# Shaping a nanobody against a Bacteroides NifU domain

The surface this nanobody covers is mostly a stretch of beta strands, with a cysteine-bearing loop and parts of nearby helices at its edges. It belongs to the NIF system FeS cluster assembly NifU N-terminal domain-containing protein from unclassified Bacteroides. All structures here are models, and every verdict on binding is a prediction drawn from them, not a measurement.

Target sequence: MVTIRKILKDCGYSDKAIAYYINRVNVGVIDKPTIQHAITGPCGDTIEYYFIIESNVIREVKFLAIGCPGIYSSGSALTTMILGKTPEQAIRLHVEDIVDFLEGVPEMKMECVVLAKKGMDEALVNL

Starting nanobody: EVQLVESGGGLVQPGGSLRLSCAASGVTSSTIGMGWFRQAPGKGREFVATHFNSPEWDRTNYADSVKGRFTISRDNAGNSVYLQMNSLRAEDTAVYYCLFKVAIEEEVPLWISYWGQGTQVTVSS

Residues are numbered sequentially along each chain, not by an antibody numbering scheme. Each trial alters the running best and is compared with it.

## Trial 1

W57, in the binder's CDR2, lies against target T46, E48, L64, A65 and I66 and hydrogen-bonds to E48. What does W57->L do?

The predicted effect is negative, so W57 stays. Leucine reaches only L64 and I66. It probably lacks the breadth to cover these strands, and it has no ring NH to offer E48.

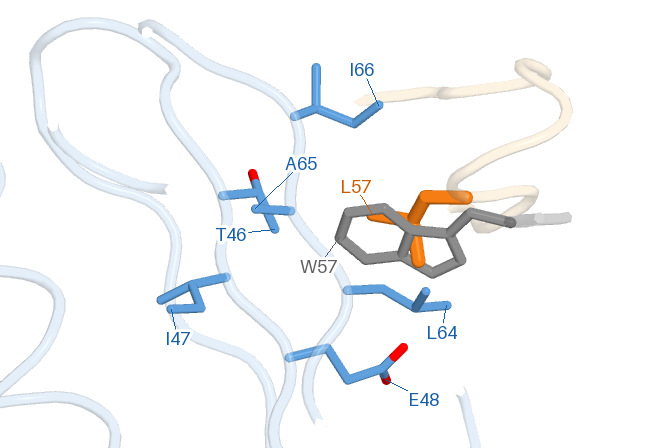
W57->L near target T46, E48, L64 and I66, with the old side chain gray, the new one orange and target residues blue. These views use one predicted model apiece and draw its polar contacts as dashes; only those that persist from model to model count as bonds in the text.

## Trial 2

The binder's CDR3 residue L99 only grazes target G44. How does L99->I fare?

This design is predicted to bind far worse, and L99 is kept. No reliable bound arrangement emerges. So faint a contact cannot explain that, though branching closer to the backbone may disturb the base of CDR3.

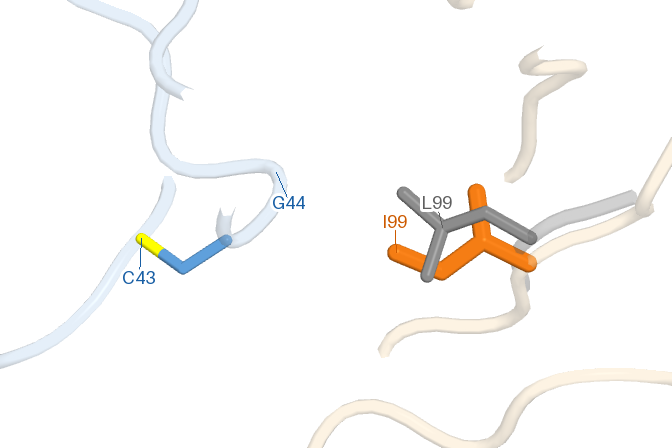
L99->I beside target C43 and G44.

## Trial 3

Binder I32, in CDR1, has no lasting target contact, while R59, in CDR2, forms a salt bridge with target E48 and a hydrogen bond with Y50. What follows from making I32->S and R59->L together?

The predicted effect is positive, and the pair enters the running best. S32 also stays clear of the target, while L59 gives up the polar bonds and rests on A38. A nonpolar contact may suit that spot, but this trial cannot divide the credit.

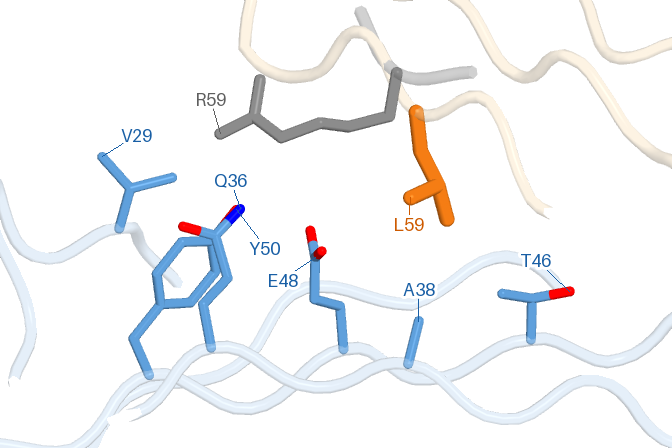
R59->L among target A38, E48 and Y50.

## Trial 4

CDR2 residue E56 forms a salt bridge with R24 in a target loop. What happens with E56->D, which keeps the charge on a shorter side chain?

Predicted binding is about the same, and E56 remains. Aspartate loses the bridge and merely brushes target V29 and L64, while binder E107 gains a backbone hydrogen bond with R24. The bridge may be worth little, or the new bond may offset its loss.

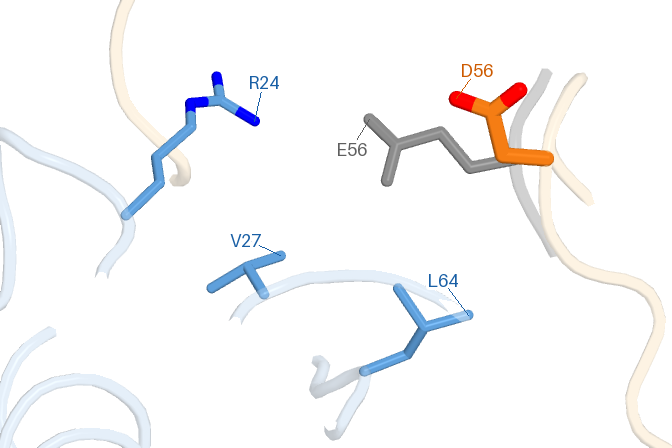
E56->D near target R24 and L64.

## Trial 5

K101, in CDR3, lies along target G44 and I66 and forms a salt bridge with D45. What is the result of K101->Q?

The predicted effect is strongly negative, so lysine stays. The model no longer places the binder with confidence. Glutamine is shorter and neutral, which suggests that a positive charge reaching D45 helps anchor the complex.

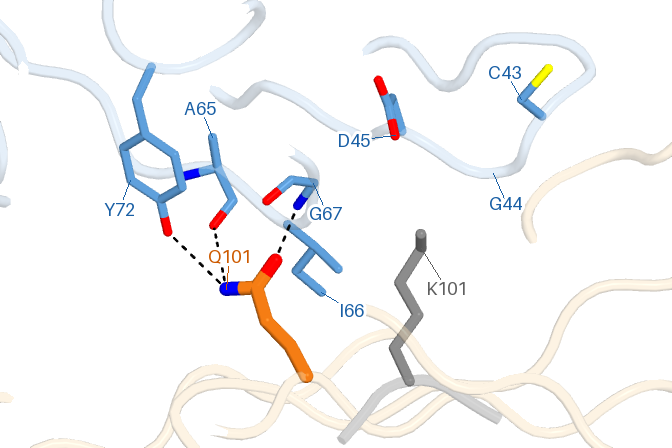
K101->Q with target G44, D45 and I66.

## Trial 6

The ring of F52, in CDR2, sits against target T46 and I66. How does F52->I compare?

The isoleucine design is predicted to bind better and becomes the running best. In this model I52 touches only T46, and binder W111 stops packing against target Y72. Those losses do not explain the gain, but a compact, branched side chain may fit the strand more comfortably than a ring.

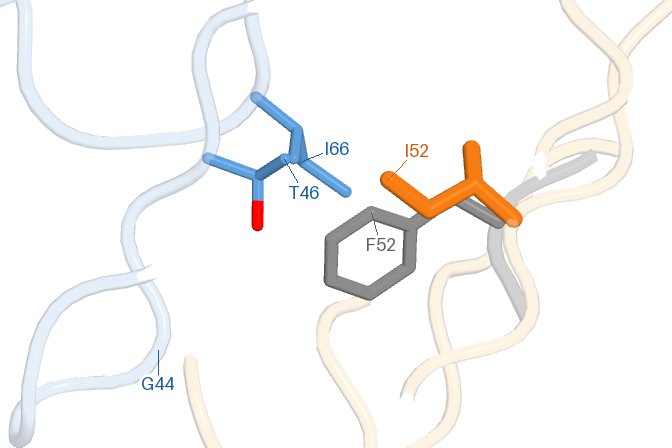
F52->I next to target T46 and I66.

## Trial 7

Binder L59 rests on target A38. What does L59->R, restoring the starting residue, do?

With arginine back, the design is predicted to bind worse, so L59 stays. R59 lies against target E48 and renews the salt bridge, and binder L110 gains contact with P69. The bridge may not repay the cost of taking two charges partly out of water. This result points to leucine as a source of the gain in trial 3.

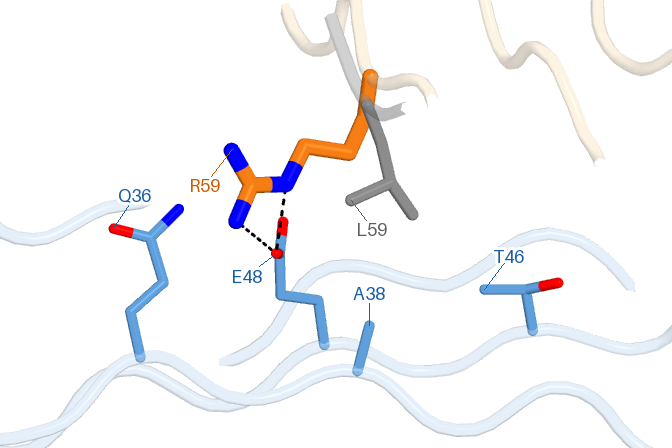
L59->R near target A38 and E48.

## Trial 8

In the current model, binder E56 only skims target R24, V29 and L64. How does E56->D fare in this setting?

Again the predicted effect is neutral, and E56 is retained. D56 lightly touches V29 and L64. Since the glutamate's bridge to R24 comes and goes between models, it is probably a minor part of the interface.

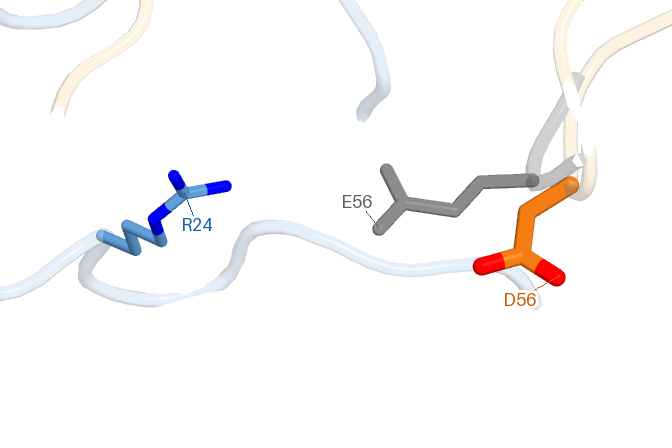
E56->D with target R24.

## Trial 9

G33, in CDR1, has no side chain and makes only faint contact with target I66. What comes of G33->Q?

The predicted effect is positive, and Q33 joins the running best. It hydrogen-bonds to target T46 and the backbone of G44 while lying against I66. Binder N61 also gains a hydrogen bond to T40. Glutamine seems to fill vacant space and give polar partners to the groups around it.

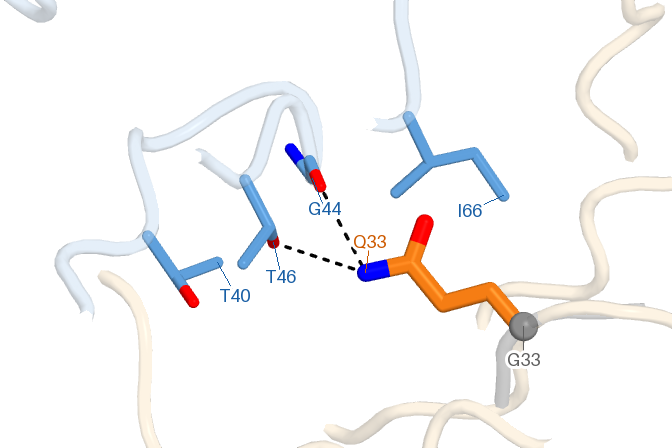
G33->Q among target T40, G44, T46 and I66.

## Trial 10

Binder Q33 bonds to target G44 and T46 and touches I66. What is the effect of Q33->R?

Arginine is predicted to bind much worse, leaving Q33 in place. R33 keeps the I66 contact but neither hydrogen bond. Binder N61 loses its bond to T40 and K101 its bond to the C43 backbone, although E107 picks up target M1. The long, charged side chain probably fits poorly and unsettles its neighbors.

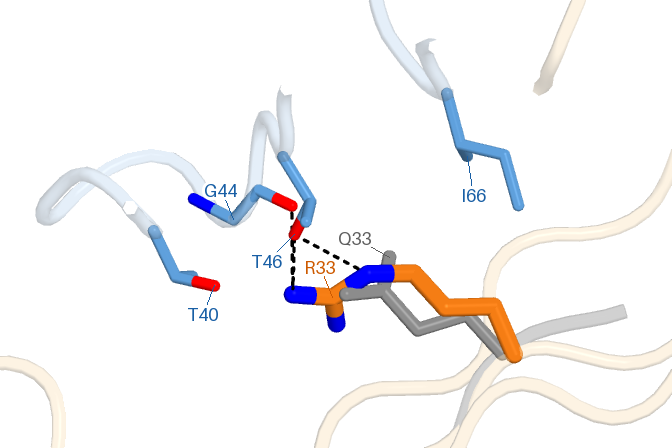
Q33->R beside target G44, T46 and I66.

## Trial 11

Binder I52 now contacts both target T46 and I66, while E107, in CDR3, just brushes M1. How do I52->H and E107->W do together?

The predicted effect is sharply negative, and neither replacement is kept. H52 holds on to I66 but leaves T46, and W107 finds no consistent partner. A polar ring may suit position 52 badly, but either replacement could be responsible.

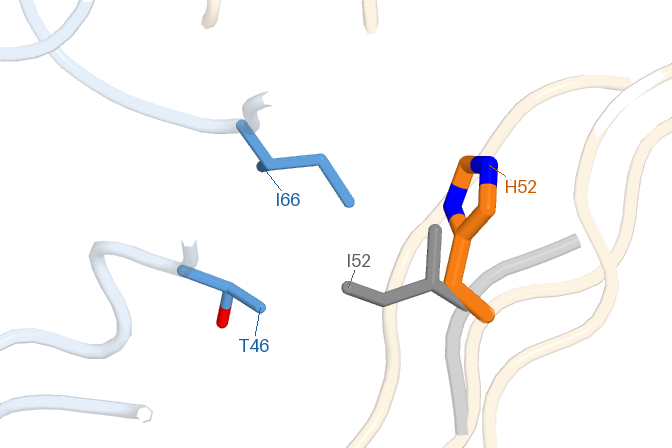
I52->H with target T46 and I66.

## Trial 12

Q33 offers its amide to target G44 and T46 and packs against I66. What happens with Q33->L, a nonpolar residue of similar size?

The design is predicted to bind worse, so glutamine stays. Leucine still meets I66 but cannot make the hydrogen bonds, and binder N61 again loses T40. Taken with glycine and arginine, this suggests that the site rewards a well-placed amide more than bulk alone.

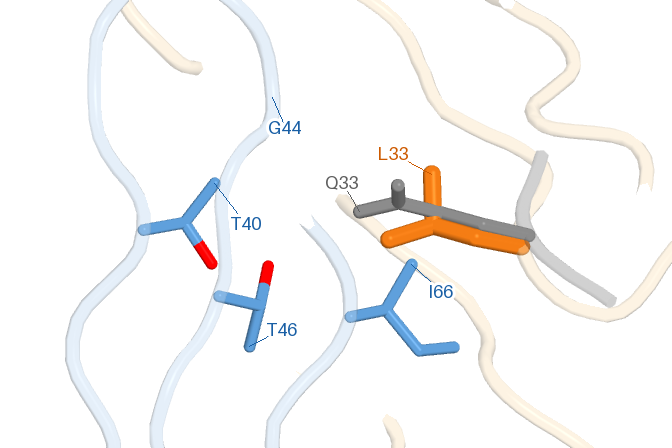
Q33->L near target G44, T46 and I66.

## Trial 13

Binder I52 sits between target T46 and I66. What does I52->M do?

Here the predicted effect is negative, and I52 is retained. Methionine touches I66 but not T46, while binder E107 gains a backbone hydrogen bond with R24. Phenylalanine touched both residues and also trailed isoleucine, so a compact, branched shape probably matters beyond simply reaching T46.

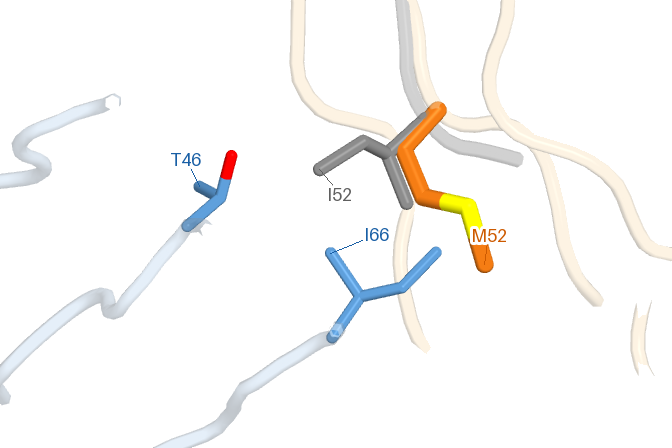
I52->M beside target T46 and I66.

## Trial 14

V108, in CDR3, leans on target M1 and the helix residue Y21. How does V108->A fare?

Predicted binding is essentially unchanged, and the running best keeps valine. A108 still meets Y21 but loses M1, while binder L110 gains contact with target I4. The M1 contact may be dispensable, or the loop may adjust enough to compensate.

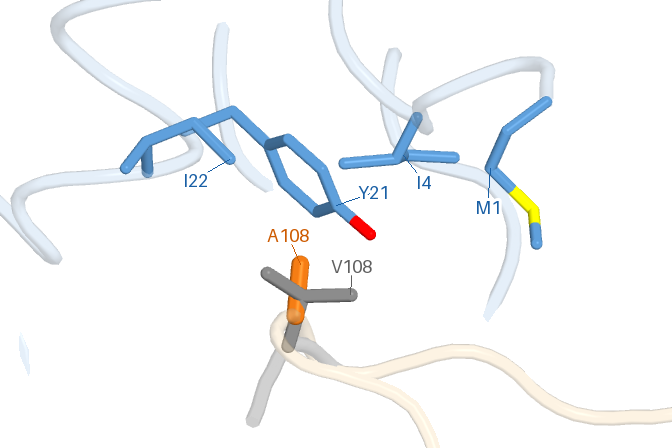
V108->A with target M1, I4 and Y21.

## Trial 15

L59 gives the binder a nonpolar contact with target A38. What follows from L59->Y?

Tyrosine is predicted to bind far worse, so leucine remains. Y59 still touches A38, but binder N61 loses its hydrogen bond to T40. Touching A38 is evidently not enough, and the rigid ring may shift the neighboring framework. Arginine also fared worse, which suggests a preference for a modest aliphatic side chain.

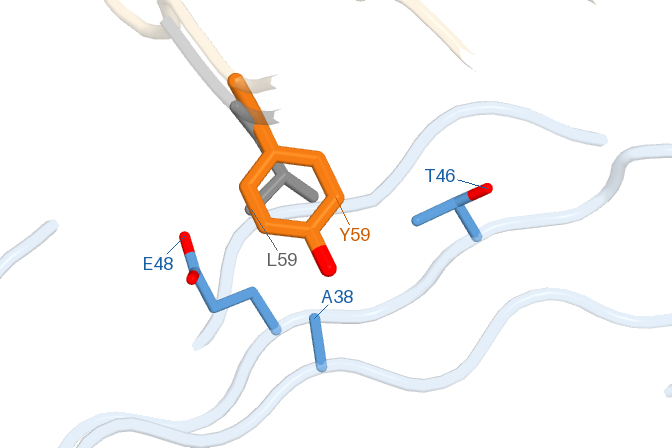
L59->Y near target A38, T46 and E48.

## Trial 16

Binder S32 now lies at the fringe of target I66. What does S32->I, a return to the starting residue, do?

The predicted effect is negligible, and S32 stays. I32 settles against I66 while binder I52 loses that contact, perhaps an even exchange. Along with trial 7, this suggests that R59->L supplied most of the gain in trial 3.

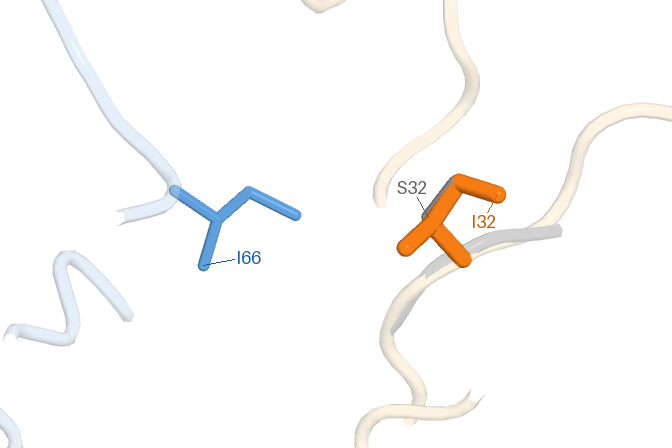
S32->I next to target I66.

## The resulting design

The best design overall comes from trial 9 and carries I32->S, G33->Q, F52->I and R59->L. It is predicted to bind far better than the starting nanobody, with a confidently modeled interface.

Its sequence: EVQLVESGGGLVQPGGSLRLSCAASGVTSSTSQMGWFRQAPGKGREFVATHINSPEWDLTNYADSVKGRFTISRDNAGNSVYLQMNSLRAEDTAVYYCLFKVAIEEEVPLWISYWGQGTQVTVSS

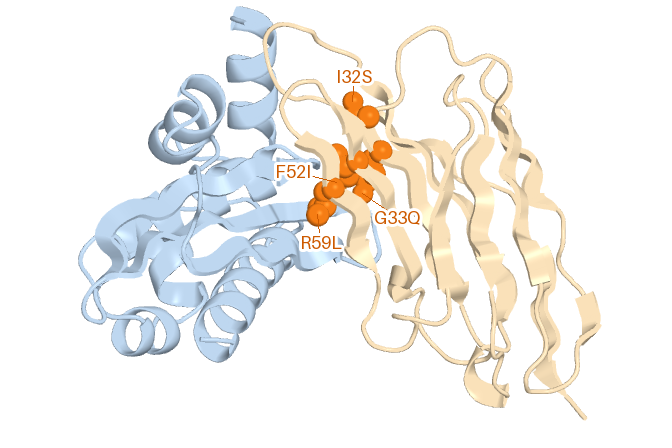
The final complex, with the target pale blue, the binder pale orange and side chains that differ from the start as orange spheres.

## What this target wants from a binder

The predictions favor close coverage of the strands around target G44, D45, T46 and I66. On the binder, that means a broad tryptophan at 57 that also bonds to E48, a lysine at 101 to pair with D45, and a glutamine at 33 to bond with T46 and the G44 backbone. They favor compact aliphatic side chains alongside: isoleucine at 52 against T46 and I66, and leucine at 59 on A38. Leucine at 99 is also preferred, despite its slight contact.

Binder F37, F47 and N61 meet target T40, W115 meets C43, and P109, L110 and W111 meet Y21, P69 and I66, respectively. None of these was replaced, so their importance is untested. Positions 32, 56 and 108 tolerate the alternatives tried.

The predictions argue against leucine at 57, isoleucine at 99 and glutamine at 101. They also disfavor glycine, leucine or arginine at 33, phenylalanine or methionine at 52, and arginine or tyrosine at 59. On this surface, a well-fitting side chain can be predicted to do better than one that makes more contacts or adds a salt bridge.